A patch of helices rich in methionine poses a particular chemical problem. Methionine side chains are nonpolar and flexible, so they offer no fixed shape to grip, and here they lie among charged lysines and glutamates. The target is a nucleoid-associated protein from the candidate phyla of Bacteria, and the binder is a nanobody. Every structure and effect described here is a prediction, and none rests on a binding experiment.

Target sequence: MFSKMKDLYNMQKQAKAMKKELQSTLVEAEVGGVLVTLNLEMNMVDLKIAPEALTAGVTALENNIKEAYQKARKKAEELAAVKMKDIMGGMGLPGM

Starting nanobody: DVQLVESGGGLVQPGGSLRLSCAASGDISSFFAIGWYRQAPGKQRELVATILYTGVTLYADSVKGRFTISRDNAKNTVYLQMNSLRPEDTAVYYCNAIRMIGDGSYQQYWGQGTLVTVSS

Structure prediction before any mutation:
């Protein structure tokens, strides 16, 4: 209880700290040997293609990249919402 | 400085719909976040929905699937489409904006509120 109240008080983080949290938190998704890594600002920070993924041909590889990105983006949107929801909720409280 | 003006509140029956608007005096595309909070009589103000600078939208669990937040950057306006309204949605709805400033702190702006009443 007391740690939750102190954590809520500390959730009045500066916007710079909130932005840094979104930039530094990563999510990954893999489709067809393609691994896409995004941060929570939706920037792609890494793209890795396993050699086996090259054997599927160009069209399949392109589709696998698109699918891996879409899956990673969905994860990033969900995690960003989870991480920011309590912080944004606290900004409406009195004395905040 | 930023001014926020809400409109679109009113009296509606349960199951009905309303669309709230928040007109901002500044460029809303530059905000860290802009969205809606509400306060029912005797309750604390609570988050309803907000849009982050990344485009990610957040919703309170109680409104998810029923409310939709959107923005029109050309009009500097944020909207809250409220469908399937319930009596427990009765509250004053406030627009809120957060702007990040150069020292890494933030400035928070509130509108004056618009009343939504859901009653038979």

Residues are numbered sequentially along each chain, without an antibody numbering scheme. In the starting model, the nanobody's CDR1 and CDR3 loops meet the target helix bearing Ala15 and Lys19, while CDR2 and the framework lie against the region around the target's Met84 and Met88. Each variant alters the nanobody and is compared with the incumbent, the best design so far.

## Variant 1: Gln108Ile

Gln108Ile, in CDR3, is predicted to be tolerated, with no clear gain. The glutamine only grazes the target's Met91 and Met96, whereas isoleucine rests against its Met11. Elsewhere, the binder's Tyr37 stops packing against the target's Met88, so one nonpolar contact may offset another. The starting design remains the incumbent.

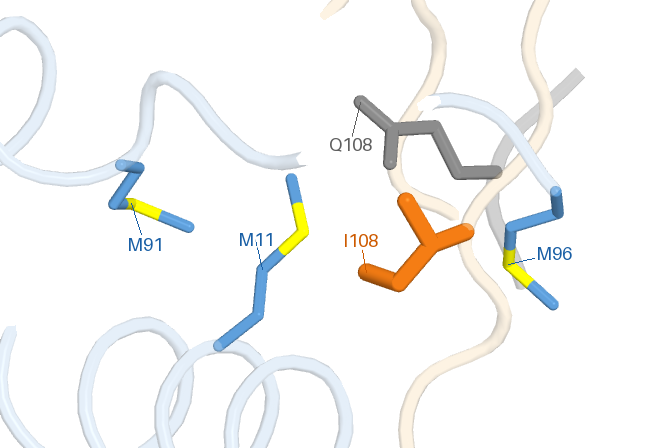
Gln108Ile near Met11, Met91 and Met96, with the old side chain in gray, the new one in orange and target residues in blue. Throughout, dashed lines are the polar contacts of just the one model drawn; the text follows the consensus of the predictions, so the two can differ.

## Variant 2: Tyr53His and Met100Val

Together, Tyr53His in CDR2 and Met100Val in CDR3 are predicted to weaken binding greatly. In the incumbent, Tyr53 lies against the target's Leu22 and hydrogen-bonds to Glu41, while Met100 covers the target's Ala15 and Lys19. The variant cannot be placed reliably on the target. Both replacements shorten the reach, but the loss cannot be assigned to either, and neither is kept.

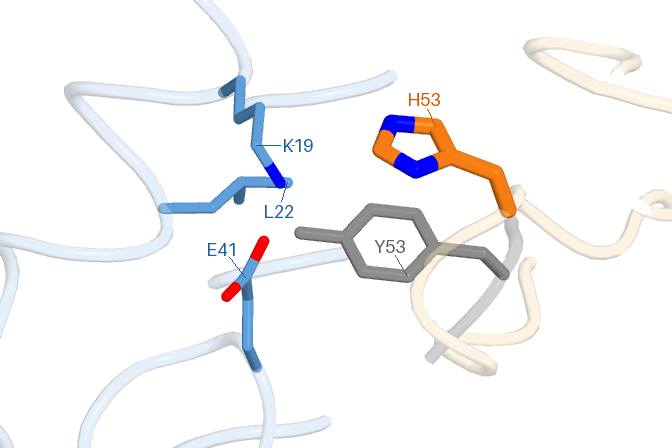
Tyr53His with target residues Lys19, Leu22 and Glu41.

## Variant 3: Leu58Gln

The CDR2 change Leu58Gln scores far below the incumbent and is discarded. Leucine sits against the target's Ala81, Met84 and Met88, and with glutamine no dependable complex emerges. A likely reason is that an amide gives up water on burial and finds no hydrogen-bonding partner among these side chains.

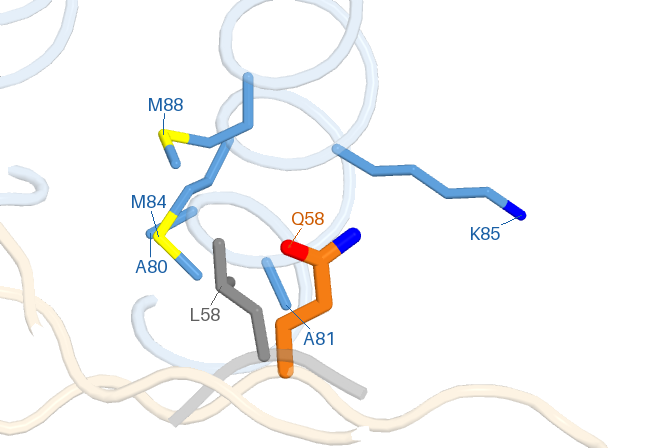
Leu58Gln beside the target's Ala81, Met84 and Met88.

## Variant 4: Gly104Asn

With Gly104Asn in CDR3, the modelled interface improves, and this variant becomes the incumbent. Glycine forms a backbone hydrogen bond with the target's Lys16, and asparagine also bonds to that residue through its backbone. The binder's Val56 gains a contact with the target's Ala81. Asparagine may steady the loop, being less flexible than glycine, although the contacts do not establish this.

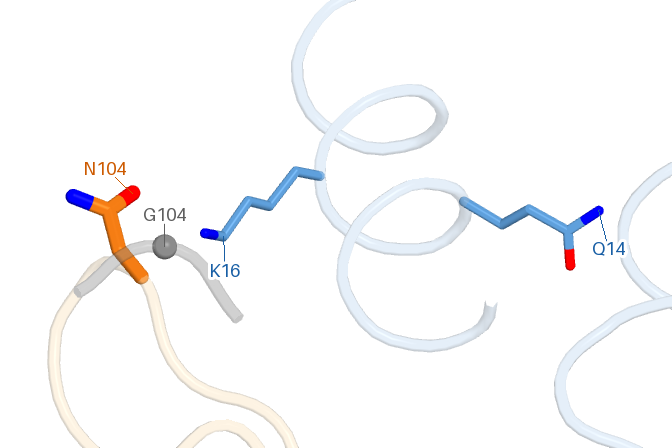
Gly104Asn with target residues Gln14 and Lys16.

## Variant 5: Phe32Trp and Asn104Ser

Combining Phe32Trp in CDR1 with Asn104Ser is predicted to be very damaging. The incumbent's Phe32 lies on the target's Ala15 and Met18, and its Asn104 bonds to Lys16, but the variant has no trustworthy binding arrangement. The larger ring may crowd the helix, or serine may alter the loop. The two effects cannot be separated, and both changes are dropped.

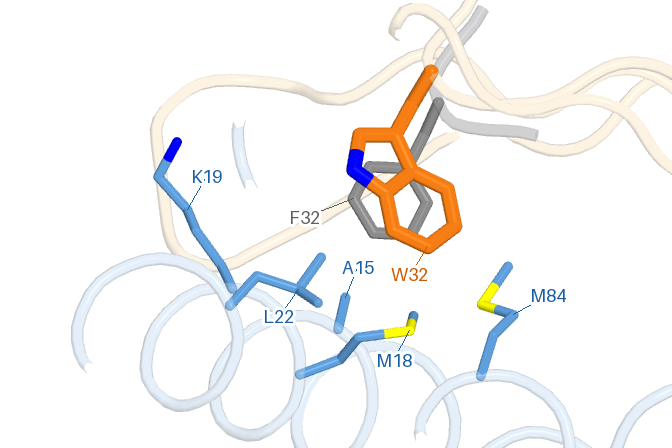
Phe32Trp near the target's Ala15, Met18 and Lys19.

## Variant 6: Ser105Arg

Ser105Arg, in CDR3, is predicted to be harmless but no help, so the incumbent stands. Serine and arginine alike merely brush the target's Gln12, which suggests that this side chain faces mostly solvent.

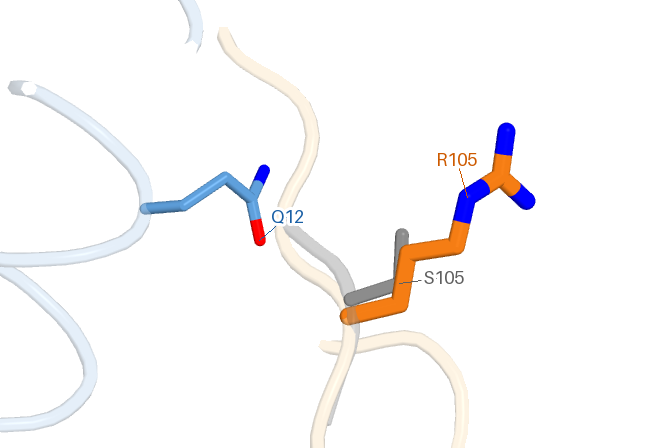
Ser105Arg beside the target's Gln12.

## Variant 7: Leu52Phe and Tyr106Phe

The modelled interface deteriorates sharply with Leu52Phe in CDR2 and Tyr106Phe in CDR3. Phenylalanine at 52 still meets the target's Met84 and Met88. At 106, contacts with the target's Met11 and Ala15 survive and Met91 is added, but Lys16 and the backbone hydrogen bond to Gln12 are lost.

The nanobody also shifts. Its framework picks up the target's Pro94 and Met96, while its Ala33 and Leu47 leave the target's Met88 and its Tyr37 loses a hydrogen bond to that residue's backbone. The new contacts apparently fail to compensate. Either change could be responsible, and neither is retained.

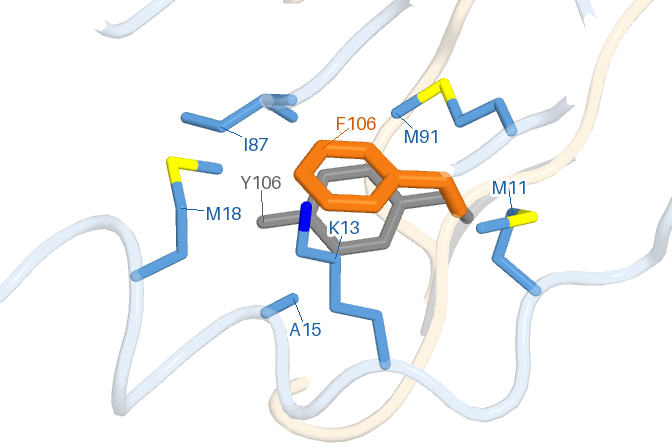
Tyr106Phe near the target's Met11, Ala15 and Met91, with the old binder laid onto the new pose.

## Variant 8: Arg99Leu

Arg99Leu, in CDR3, scores level with the incumbent and is not adopted here. Neither side chain makes a lasting contact with the target, which probably explains why removing a charge matters so little.

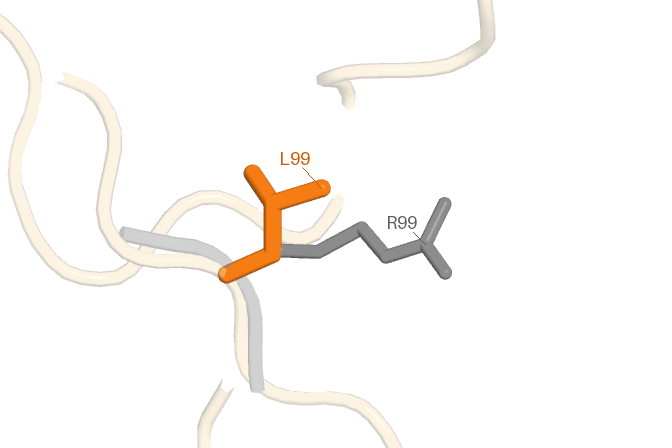
Arg99Leu, with no target residue close enough to be drawn.

## Variant 9: Leu52Val

Leu52Val is predicted to weaken binding severely and is rejected. Leucine spans the target's Met84 and Met88, while the shorter valine reaches only Met84. The binder's Asn104 gains a hydrogen bond to the target's Lys16, but Val56 loses the target's Ala80, and Tyr106 loses both Lys16 and its bond to Gln12. Nonpolar character alone seems insufficient at 52.

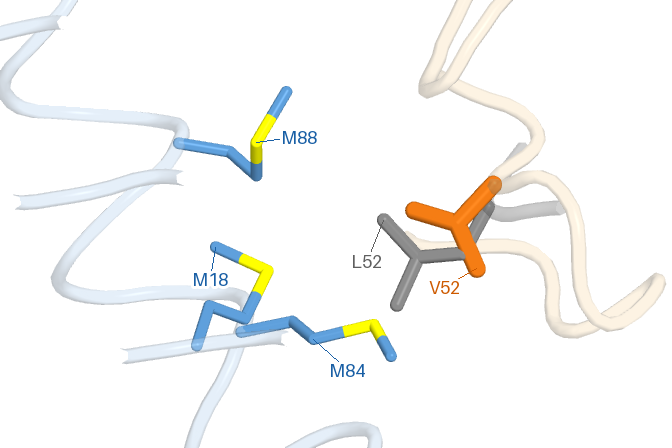
Leu52Val with target residues Met18, Met84 and Met88.

## Variant 10: Leu52Ile and Leu58Asn

The pair Leu52Ile and Leu58Asn scores far below the incumbent, which stays. Isoleucine keeps the target's Met84 but loses Met88, and asparagine trades the target's Ala81 and Met88 for Lys85 while retaining Met84. The binder's Leu47 also leaves Met88, and its Tyr106 leaves the target's Met11. Uncovering Met88 is a plausible cause, though each change's share is unknown.

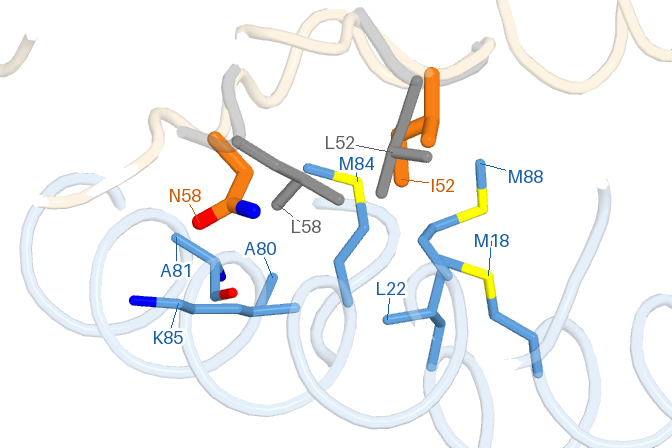
Leu58Asn and Leu52Ile around the target's Ala81, Met84, Lys85 and Met88.

## Variant 11: Arg99Leu and Gln108Arg

Arg99Leu with Gln108Arg is predicted to be advantageous, and both join Asn104 in the new incumbent. Position 99 still has no persistent contact. At 108, glutamine scarcely reaches the target's Met11 and Met91, whereas arginine lies along Met11 and hydrogen-bonds to the backbone of Met91.

Since Arg99Leu alone makes no difference, Arg108 is the likely source of the gain. Its methylene chain suits methionine, and its guanidinium tip supplies a hydrogen bond that the isoleucine of variant 1 cannot.

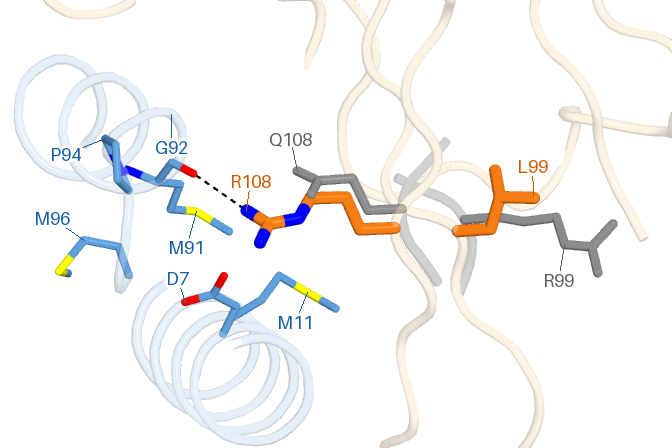
Gln108Arg and Arg99Leu, with target residues including Asp7, Met11 and Met91.

## Variant 12: Phe32Asp

Phe32Asp is predicted to be very harmful and is not kept. The phenyl ring covers the target's Ala15, Met18 and Lys19, and with aspartate the model settles on no credible placement. Any attraction to the lysine is probably outweighed by losing the ring and bringing a charge against nonpolar surface.

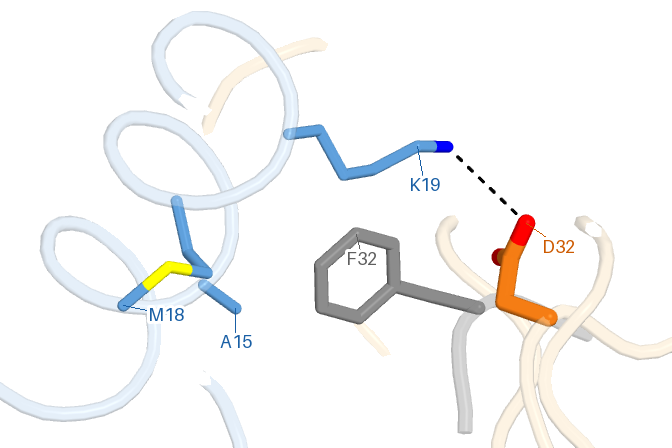
Phe32Asp beside the target's Ala15, Met18 and Lys19.

## Variant 13: Leu52Glu and Arg108Ser

Leu52Glu and Arg108Ser together score far below the incumbent and are set aside. Leu52 normally rests on the target's Met84, and Arg108 engages its Met11 and Met91, but the variant's position is too uncertain for contacts to be read. A carboxylate against methionine and a serine too short to replace arginine are both plausible causes.

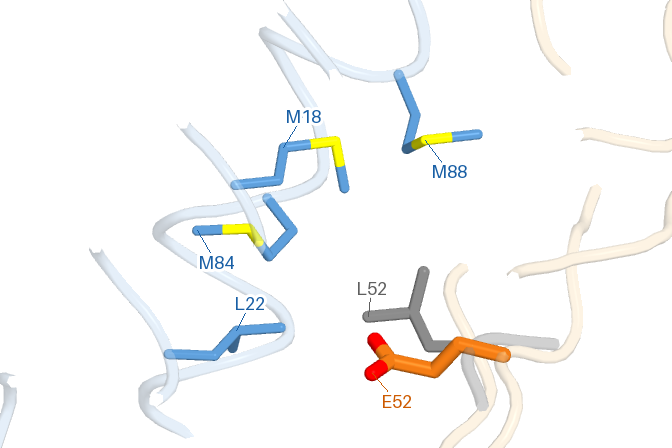
Leu52Glu near the target's Met18, Met84 and Met88, with the variant laid onto the earlier design's pose.

## Variant 14: Leu52Val

On the present incumbent, Leu52Val is predicted to weaken binding, though less severely than in variant 9. Both side chains touch the target's Met84, and the only contact lost is between the binder's Gln44 and the target's Leu93. The contacts explain little here, although valine may fill the space less well. Leucine stays.

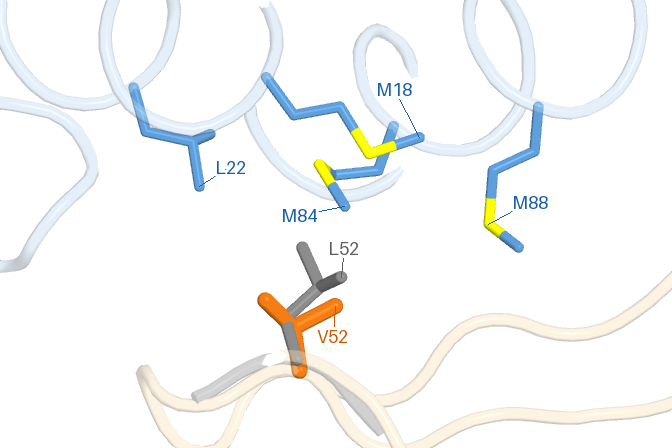
Leu52Val among the target's Met18, Leu22, Met84 and Met88.

## Variant 15: Phe32Tyr

With Phe32Tyr, the modelled interface deteriorates greatly, and phenylalanine is retained. Tyrosine keeps the target's Met18 and hydrogen-bonds to the backbone of Ala15, but no longer packs on Ala15 or Lys19. The binder's Gln44 also parts from the target's Leu93. Accommodating the hydroxyl seems to cost more in packing than its hydrogen bond returns.

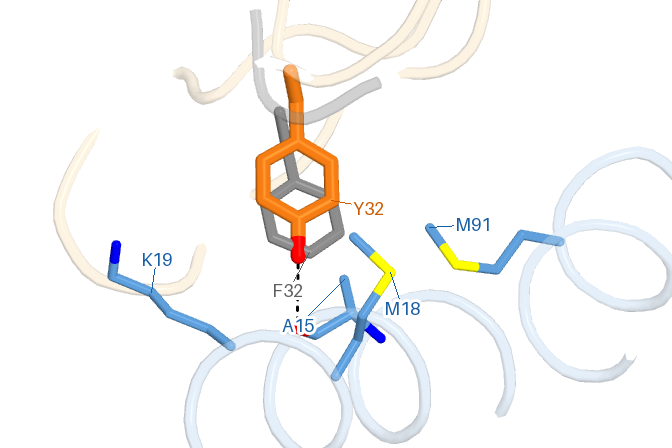
Phe32Tyr with target residues Ala15, Met18, Lys19 and Met91.

## Variant 16: Leu58Lys

Leu58Lys is predicted to be highly damaging and is rejected. Where leucine engages the target's Ala81, Met84 and Met88, lysine only skims Ala81, and the nanobody binds in a different arrangement. As with glutamine, a polar tip appears unsuited to this nonpolar patch.

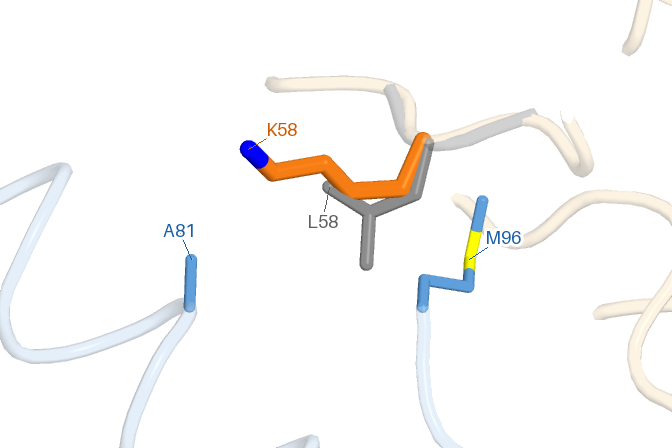
Leu58Lys with the target's Ala81 and Met96, the old binder laid onto the new pose.

## Variant 17: Thr57Asp

Thr57Asp, in CDR2, is predicted to be tolerated without benefit, leaving the incumbent in place. Threonine hardly meets the target's Ala81, and aspartate makes no regular contact. Unlike its neighbour at 58, this side chain probably points into solvent, where charge costs little.

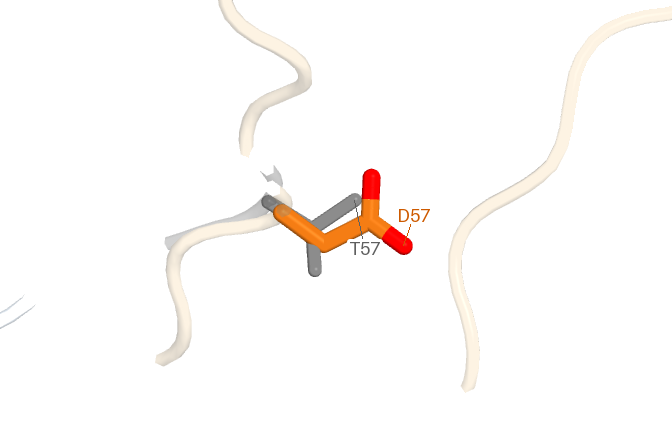
Thr57Asp, with no target residue near enough to be shown.

## What the target asks of a binder

The best design is variant 11, which carries Gly104Asn, Arg99Leu and Gln108Arg. It scores far above the starting nanobody, and its interface is predicted with confidence.

Final nanobody: DVQLVESGGGLVQPGGSLRLSCAASGDISSFFAIGWYRQAPGKQRELVATILYTGVTLYADSVKGRFTISRDNAKNTVYLQMNSLRPEDTAVYYCNAILMIGDNSYQRYWGQGTLVTVSS

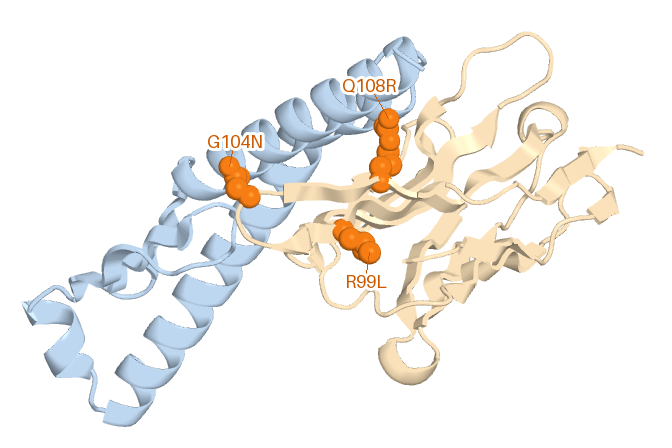
The whole final complex, with the target in pale blue, the binder in pale orange and the side chains that differ from the start as orange spheres.

The predictions favor closely fitted nonpolar side chains at the centre of the site: the binder's Phe32 on the target's Ala15, Met18 and Lys19, Leu52 on Met84, and Leu58 on Ala81, Met84 and Met88. The binder's Ala33, Leu47 and Thr50 also surround Met88, and Tyr37 bonds to its backbone. Tyr53, against the target's Leu22 and Glu41, and Tyr106, along the helix from Met11 to Lys16, look worth preserving, although neither is changed on its own.

The predicted gains come in CDR3, with asparagine at 104 beside the target's Lys16 and, most likely, arginine at 108, which combines packing on Met11 with a hydrogen bond to the Met91 backbone. Binder positions 57, 99 and 105 accept the changes tried but offer nothing in return. The predictions argue against polar or charged groups at 32 and 58, against shortening Leu52, and against trading central packing for an extra hydrogen bond.